# Nanobody variants against a Campylobacter heme iron utilization protein

The target is a ChuX/HutX family heme iron utilization protein from Campylobacter, possibly a single domain of it.

Target sequence: MREKIKALLERNPKISLGEIAKELNISDYEVLLNLPEELCKAAGGERFGEVIKELEGWGEVLFVKNTPNFIIEFRTKIPSGRNAQGFYNFGMGAKGEESHGLGILGGHLRADAIEKIFFVTQTFMGLVTKSVQFYDKNGENIFKIYVARDEKRELSPTQVKAFEEFKAKL

Starting nanobody, numbered sequentially rather than by an antibody scheme: EVQLVESGGGLVQPGGSLTLSCAASGFTFSIYAFAWYRQAPGKKRELVAFIDADGFTKYMDSVKGRFTISRDNAKNSVYLQMNSLRAEDTAVYYCAARRIFDEDISWGQGTLVTVSS

Computed backbone of the complex, before any changes:
Amino acid sequence: MREKIKALLERNPKISLGEIAKELNISDYEVLLNLPEELCKAAGGERFGEVIKELEGWGEVLFVKNTPNFIIEFRTKIPSGRNAQGFYNFGMGAKGEESHGLGILGGHLRADAIEKIFFVTQTFMGLVTKSVQFYDKNGENIFKIYVARDEKRELSPTQVKAFEEFKAKL
Amino acid sequence: EVQLVESGGGLVQPGGSLTLSCAASGFTFSIYAFAWYRQAPGKKRELVAFIDADGFTKYMDSVKGRFTISRDNAKNSVYLQMNSLRAEDTAVYYCAARRIFDEDISWGQGTLVTVSS
């Protein structure tokens, strides 16, 4: 599979991940597992705590969940959170308080359902994207965090550096 | 399903102008980014111009100042105004659409632009 994906990238370096998945009749998850390391590196789901703590230090990012019927996207800092009742709880304070209505990301994630966390570099219509993508044990995307862009659509240099430094340690 | 239909291609003399149009259907137009690509015979398809849902634009260097991409959300249409055309602009021009977080790019069938004396 890796050699087939490498051949497609050599023939068309700007091919999207979705186009690769369709061409080879495989899932997005299988594409990500087989990308060259310069485009994608993965951490095991057991490293979620380390990854989410890194993301807390990035400042404002773009949170994305894409489903066929509903795409959620918004700019947010990744808040601190805590494990309780079988979930990692975004925006939950030390006393269990939740930050509803304050413009802070809230939510409850079954962190033990995470199989892979991918650090992905891809071109989107001439713009380079860098994202951290969380996949479950069924190979389905849970959510994605994109490196922020300014008004000129340039990637945050600070976040790019942090992205590449963490990716290099995988 | 997204459908894109290009029009406005044709034969034009060097220094002339053309306006390409891309009519879009089968989706909510206002949430998509659009681009014009071109492909000359024997060459790779290349990005010419890009416009996002907020109206931010980007151009390849060789067309800056000569080409203008625009969108009309009321008419579900994207345009490429091409001025000061040169022989090297001869290509099939393709309209492309994608939501910023959709991995699939939707393509039109293309419209031929020939710049020749």

All structures and outcomes here are computed predictions, not measurements.

## Design 1: p.Asp52Tyr

The CDR2 edit p.Asp52Tyr is predicted to bind worse than the starting nanobody, our initial reference. Binder Asp52 forms a salt bridge with target Arg153, whereas the tyrosine variant has no reliable modelled placement. Losing the charge pair is a plausible cause, and the reference stays.

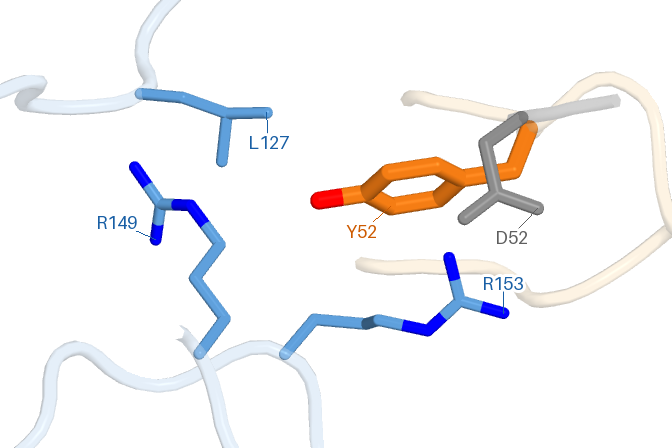
Binder edit p.Asp52Tyr, with the old side chain gray, the new one orange, and target Leu127, Arg149 and Arg153 blue. The close-ups each come from a single predicted structure, whose polar contacts are dashed; the text counts only contacts that most of the models share.

## Design 2: p.Arg98Gln

With p.Arg98Gln in CDR3, computed binding goes up, and this design becomes the reference. Both side chains rest against target Phe124 and Met125, a nonpolar patch that may suit a neutral amide better than a bulkier cation. Elsewhere, binder Ala33 and Phe50 gain contact with target Phe124, and binder Glu103 with target Leu17, while binder Asp104 loses its salt bridge to target Lys22.

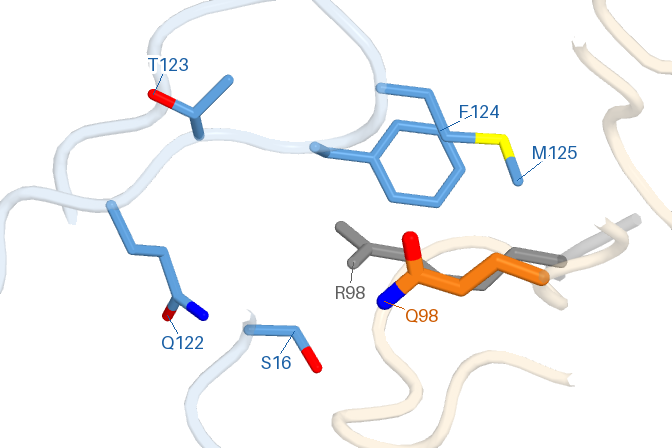
Binder edit p.Arg98Gln beside target Gln122, Phe124 and Met125.

## Design 3: p.Phe56Lys

In CDR2, p.Phe56Lys is predicted to be severely damaging and is set aside. Binder Phe56 lies against target loop residues Lys152 and Arg153, but with lysine the model finds no convincing complex. The edit removes a broad packing surface and may add charge repulsion.

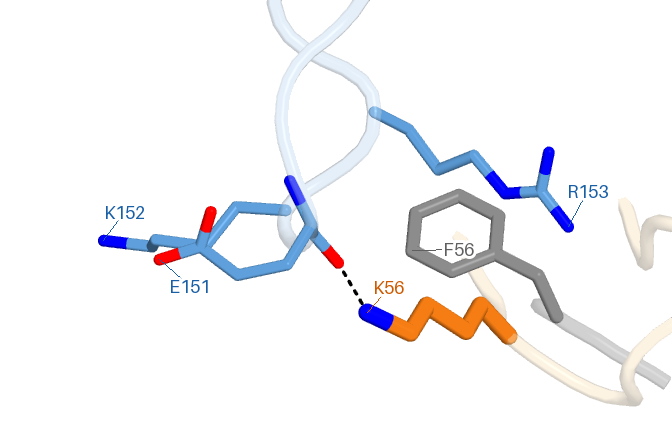
Binder edit p.Phe56Lys with target Glu151, Lys152 and Arg153.

## Design 4: p.Asp102Ser

The CDR3 edit p.Asp102Ser is predicted to be tolerated, without displacing the reference. Aspartate only grazes target Asn66, and serine brushes target Asn66 and Phe124, so neither appears to contribute much.

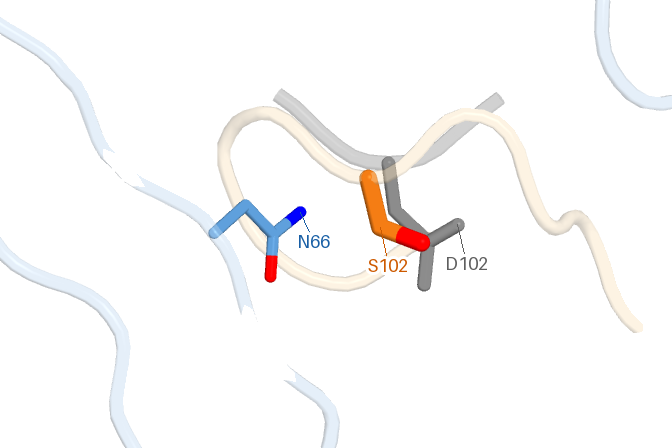
Binder edit p.Asp102Ser near target Asn66.

## Design 5: p.Asp52Tyr

Applied to the reference carrying Gln98, p.Asp52Tyr is predicted to destabilize the complex greatly. The aspartate that pairs with target Arg153 is again removed, and the binding mode again becomes uncertain. Agreement across both backgrounds suggests that this small acid matters.

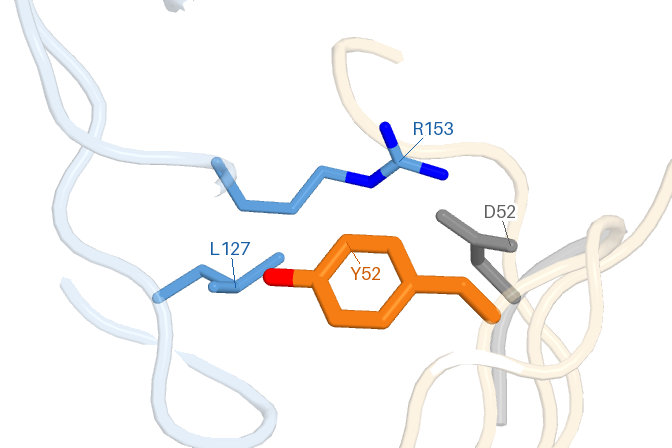
Binder edit p.Asp52Tyr with target Leu127 and Arg153.

## Design 6: p.Gln98His

Computed binding falls sharply with p.Gln98His in CDR3, so the reference keeps Gln98. Glutamine fits against target Phe124 and Met125, while the histidine variant cannot be placed reliably. A rigid ring may be unable to follow the surface as a flexible chain does.

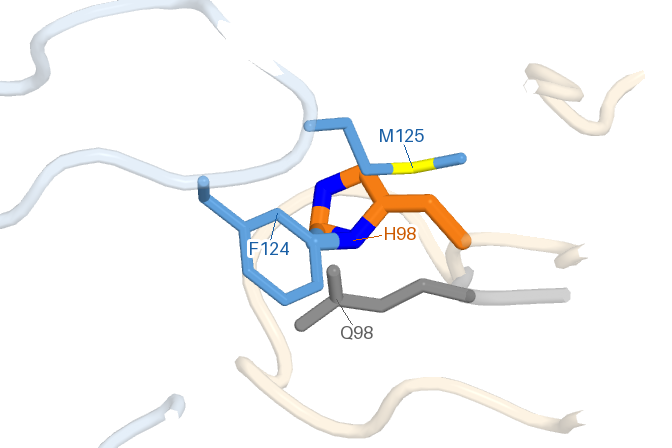
Binder edit p.Gln98His beside target Phe124 and Met125.

## Design 7: p.Ile105Arg

Predicted binding is essentially unchanged by p.Ile105Arg in CDR3, and the reference stands. Isoleucine leans on target Glu19 and Met125. Arginine instead makes a salt bridge with that glutamate and a hydrogen bond to the backbone of target Lys14. These polar contacts seem to balance the lost packing.

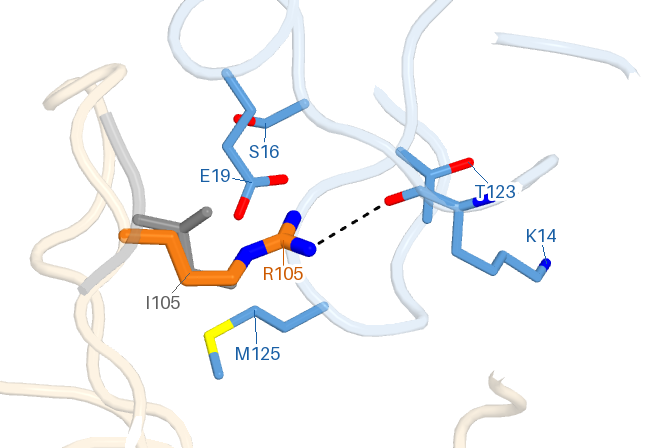
Binder edit p.Ile105Arg among target Lys14, Glu19 and Met125.

## Design 8: p.Ile105Asn

The p.Ile105Asn design is expected to be a weaker binder and is not kept. Asparagine hardly reaches target Glu19 and Met125, where isoleucine sits closely. Binder Leu47 gains contact with target Met125, but binder Glu103 loses its hydrogen bond to target Gln122. Unlike arginine, the short amide apparently offers too little in exchange.

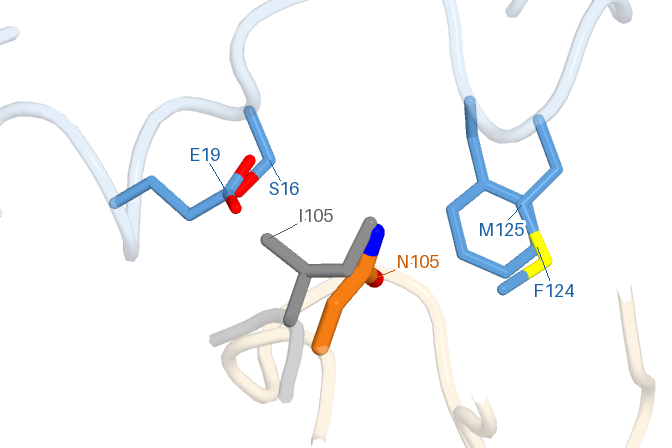
Binder edit p.Ile105Asn with target Ser16, Glu19 and Met125.

## Design 9: p.Phe56Glu

The CDR2 variant p.Phe56Glu is predicted to bind far worse, leaving the reference in place. An acid might seem a good partner for target Lys152 and Arg153, yet replacing the ring that covers them leaves no dependable pose. Since either charge fares badly, lost packing is a likelier explanation than repulsion alone.

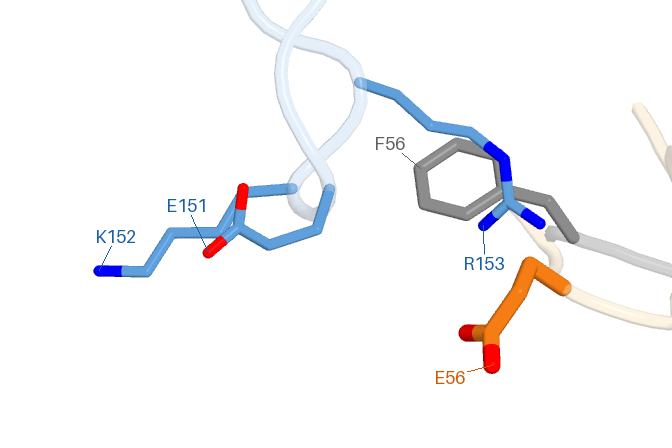
Binder edit p.Phe56Glu beside target Glu151, Lys152 and Arg153.

## Design 10: p.Phe56Arg

With p.Phe56Arg, computed binding drops steeply, and the reference retains Phe56. The ring's contact with target Lys152 and Arg153 gives way to an unresolved binding mode. Arginine has a flat end group, but its charge probably makes it a poor substitute for a nonpolar ring.

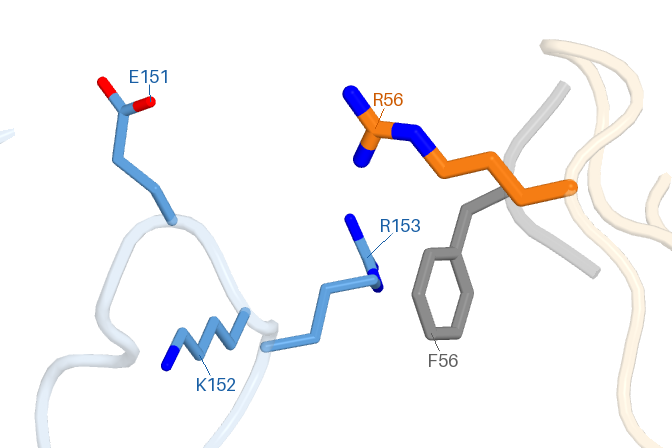
Binder edit p.Phe56Arg near target Glu151, Lys152 and Arg153.

## Design 11: p.Asp104Asn

In CDR3, p.Asp104Asn is predicted to be neutral and is not carried forward. In the reference, aspartate only skims target Gly18 and Lys22, and asparagine makes no consistent contact. With the salt bridge already gone since design 2, there seems little to lose.

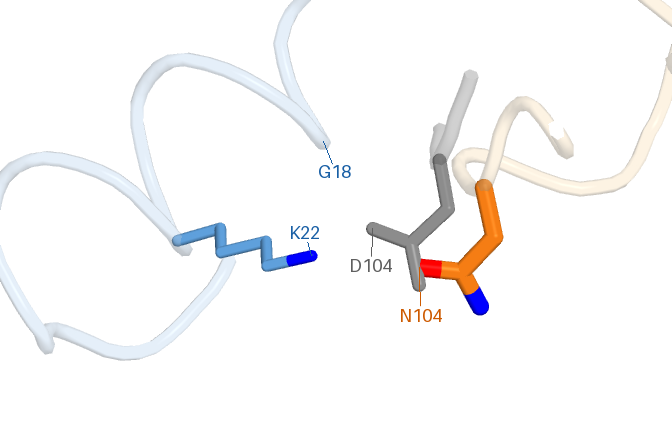
Binder edit p.Asp104Asn with target Gly18 and Lys22.

## Design 12: p.Gln98Trp

A much weaker binder is expected from p.Gln98Trp, and the reference holds. Glutamine nestles against target Phe124 and Met125, but tryptophan yields no trustworthy arrangement. Together with histidine, this suggests that rings fit poorly here, even beside nonpolar partners.

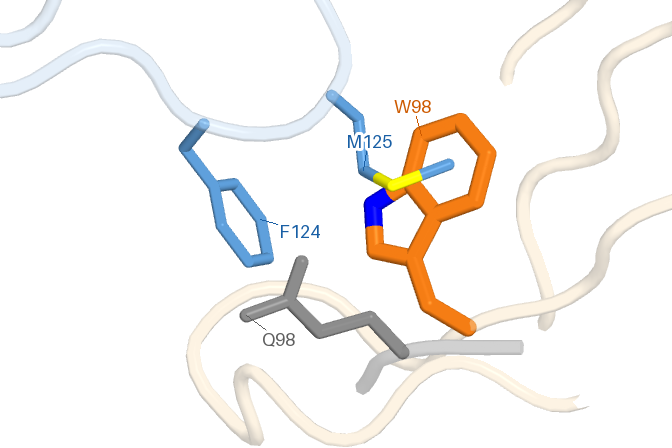
Binder edit p.Gln98Trp near target Phe124 and Met125.

## Design 13: p.Ile100Glu

The CDR3 edit p.Ile100Glu is predicted to be advantageous and joins Gln98 in the reference. Old and new side chains both lie against target Phe124, so the contacts do not explain the gain. Glutamate may preserve packing through its methylene groups while being attracted to nearby target Arg149.

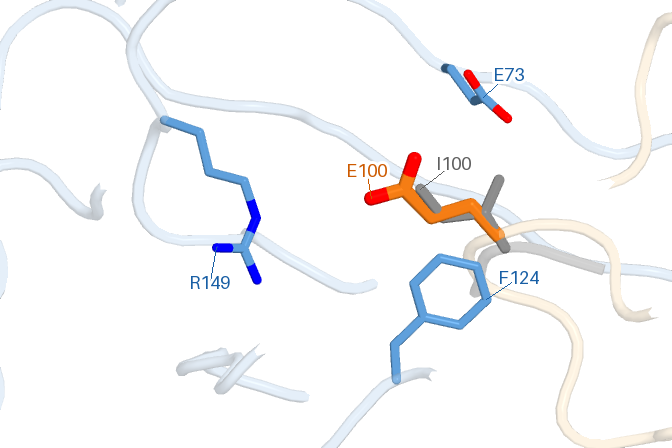
Binder edit p.Ile100Glu among target Glu73, Phe124 and Arg149.

## Design 14: p.Phe56Leu

Computed binding goes down with p.Phe56Leu in CDR2, which is not adopted. Leucine keeps contact with target Lys152 and Arg153. Binder Lys58 now meets target Leu127 and pairs with target Glu154, and binder Glu100 forms a salt bridge with target Arg153, but binder Glu103 loses its hydrogen bond to target Gln122. Nonpolar character seems to preserve the pose, with the broader ring fitting better.

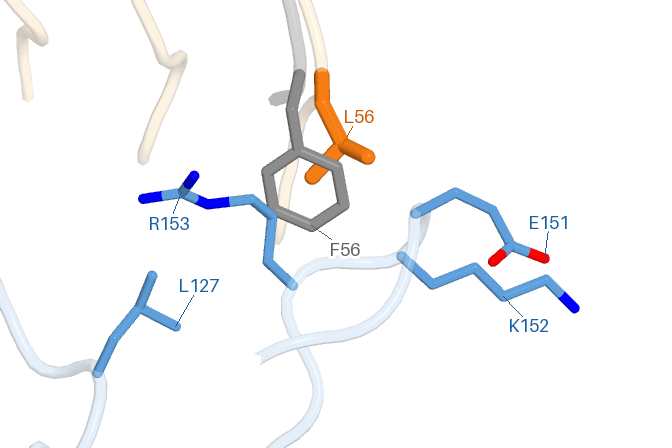
Binder edit p.Phe56Leu with target Leu127, Lys152 and Arg153.

## Design 15: p.Phe50Ile

Also in CDR2, p.Phe50Ile is predicted to destabilize the complex, so the reference stays. Phenylalanine spans target Phe124, Met125 and Leu127, while isoleucine reaches only the methionine. Binder Glu100 also ends up near the like charge of target Glu73. Both reduced coverage and repulsion could contribute.

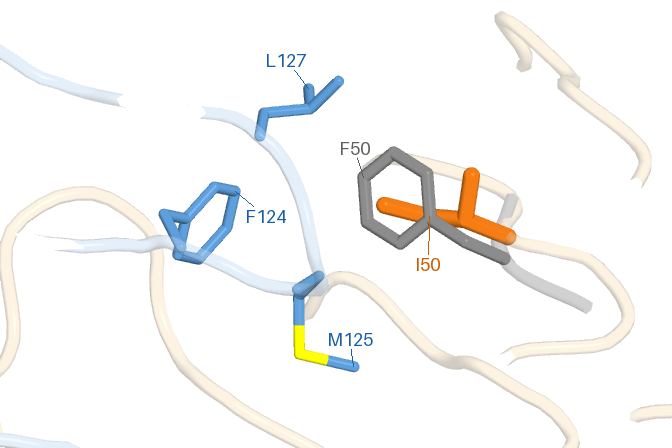
Binder edit p.Phe50Ile beside target Phe124, Met125 and Leu127.

## Design 16: p.Phe34Tyr

The CDR1 edit p.Phe34Tyr leaves computed binding about level and is not retained. Either ring has only glancing contact with target Met125, and the added hydroxyl apparently finds no partner on the target.

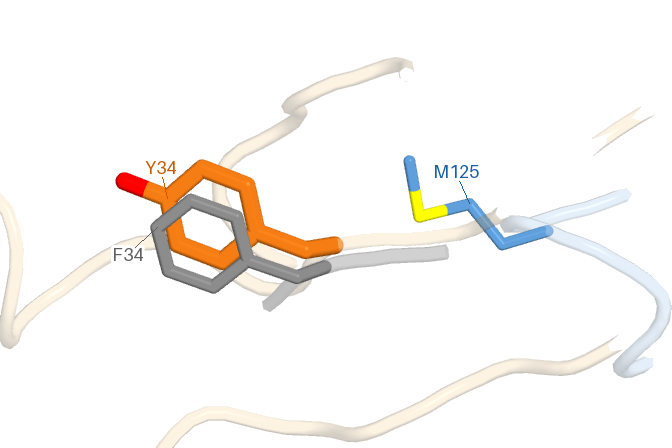
Binder edit p.Phe34Tyr near target Met125.

## Design 17: p.Arg99Leu

In CDR3, p.Arg99Leu is predicted to be tolerated, with no change of reference. Both side chains press against Ile71 on a target strand. This suggests that arginine contributes through its hydrocarbon stem, which leucine can mimic.

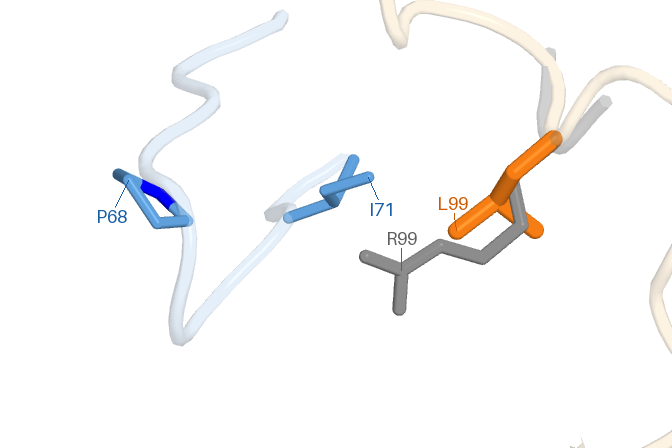
Binder edit p.Arg99Leu with target Pro68 and Ile71.

## Design 18: p.Glu103Asn

The CDR3 edit p.Glu103Asn is predicted to stabilize the complex and enters the reference. Asparagine keeps glutamate's contact with target Leu17 and its hydrogen bond to target Gln122. It adds a hydrogen bond to target Asp28 and a backbone-to-backbone one with target Gly18. A shorter, neutral side chain may let the loop settle closer, and an amide can donate to an aspartate that glutamate would repel.

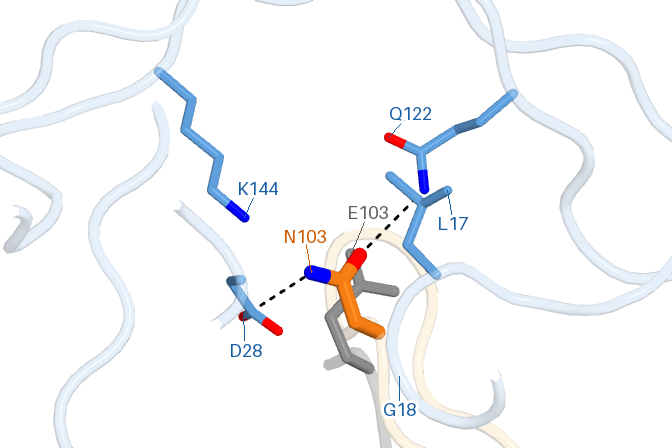
Binder edit p.Glu103Asn among target Leu17, Gly18, Asp28 and Gln122.

## The final design

The best design of the series carries p.Arg98Gln + p.Ile100Glu + p.Glu103Asn. It is predicted to bind far better than the start, with moderate confidence in the modelled interface.

Final sequence: EVQLVESGGGLVQPGGSLTLSCAASGFTFSIYAFAWYRQAPGKKRELVAFIDADGFTKYMDSVKGRFTISRDNAKNSVYLQMNSLRAEDTAVYYCAAQREFDNDISWGQGTLVTVSS

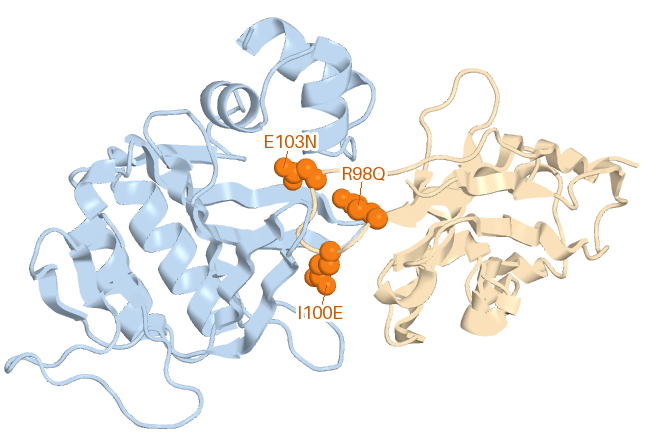
The whole final complex, with the target pale blue, the binder pale orange, and side chains that differ from the start as orange spheres.

## What the predictions favor

In CDR2, the predictions favor aromatic packing alongside acids. Binder Phe50 covers target Phe124, Met125 and Leu127, and binder Phe56 lies along target Lys152 and Arg153. Binder Asp52 and Asp54 pair with that arginine, although Asp54 is never varied.

In CDR3, they favor a flexible, neutral glutamine at 98 against target Phe124 and Met125, and a short amide at 103 that bonds to target Asp28 and Gln122. Glutamate is preferred at 100, where it touches target Phe124 and, in the final model, forms a salt bridge with target Arg149. Position 105 accepts either isoleucine's packing or arginine's polar contacts.

Other modelled contacts are untested, including binder Phe101 against target Leu62, Val64, Glu73 and Tyr146, and the hydrogen bond from binder Trp107 to target Glu19. Binder positions 34, 99, 102 and 104 tolerate the edits tried.

On the binder, the predictions argue most strongly against charge at 56, rings at 98 and tyrosine at 52. They also disfavor replacing Phe50 or Phe56 with a smaller aliphatic side chain, and placing asparagine at 105.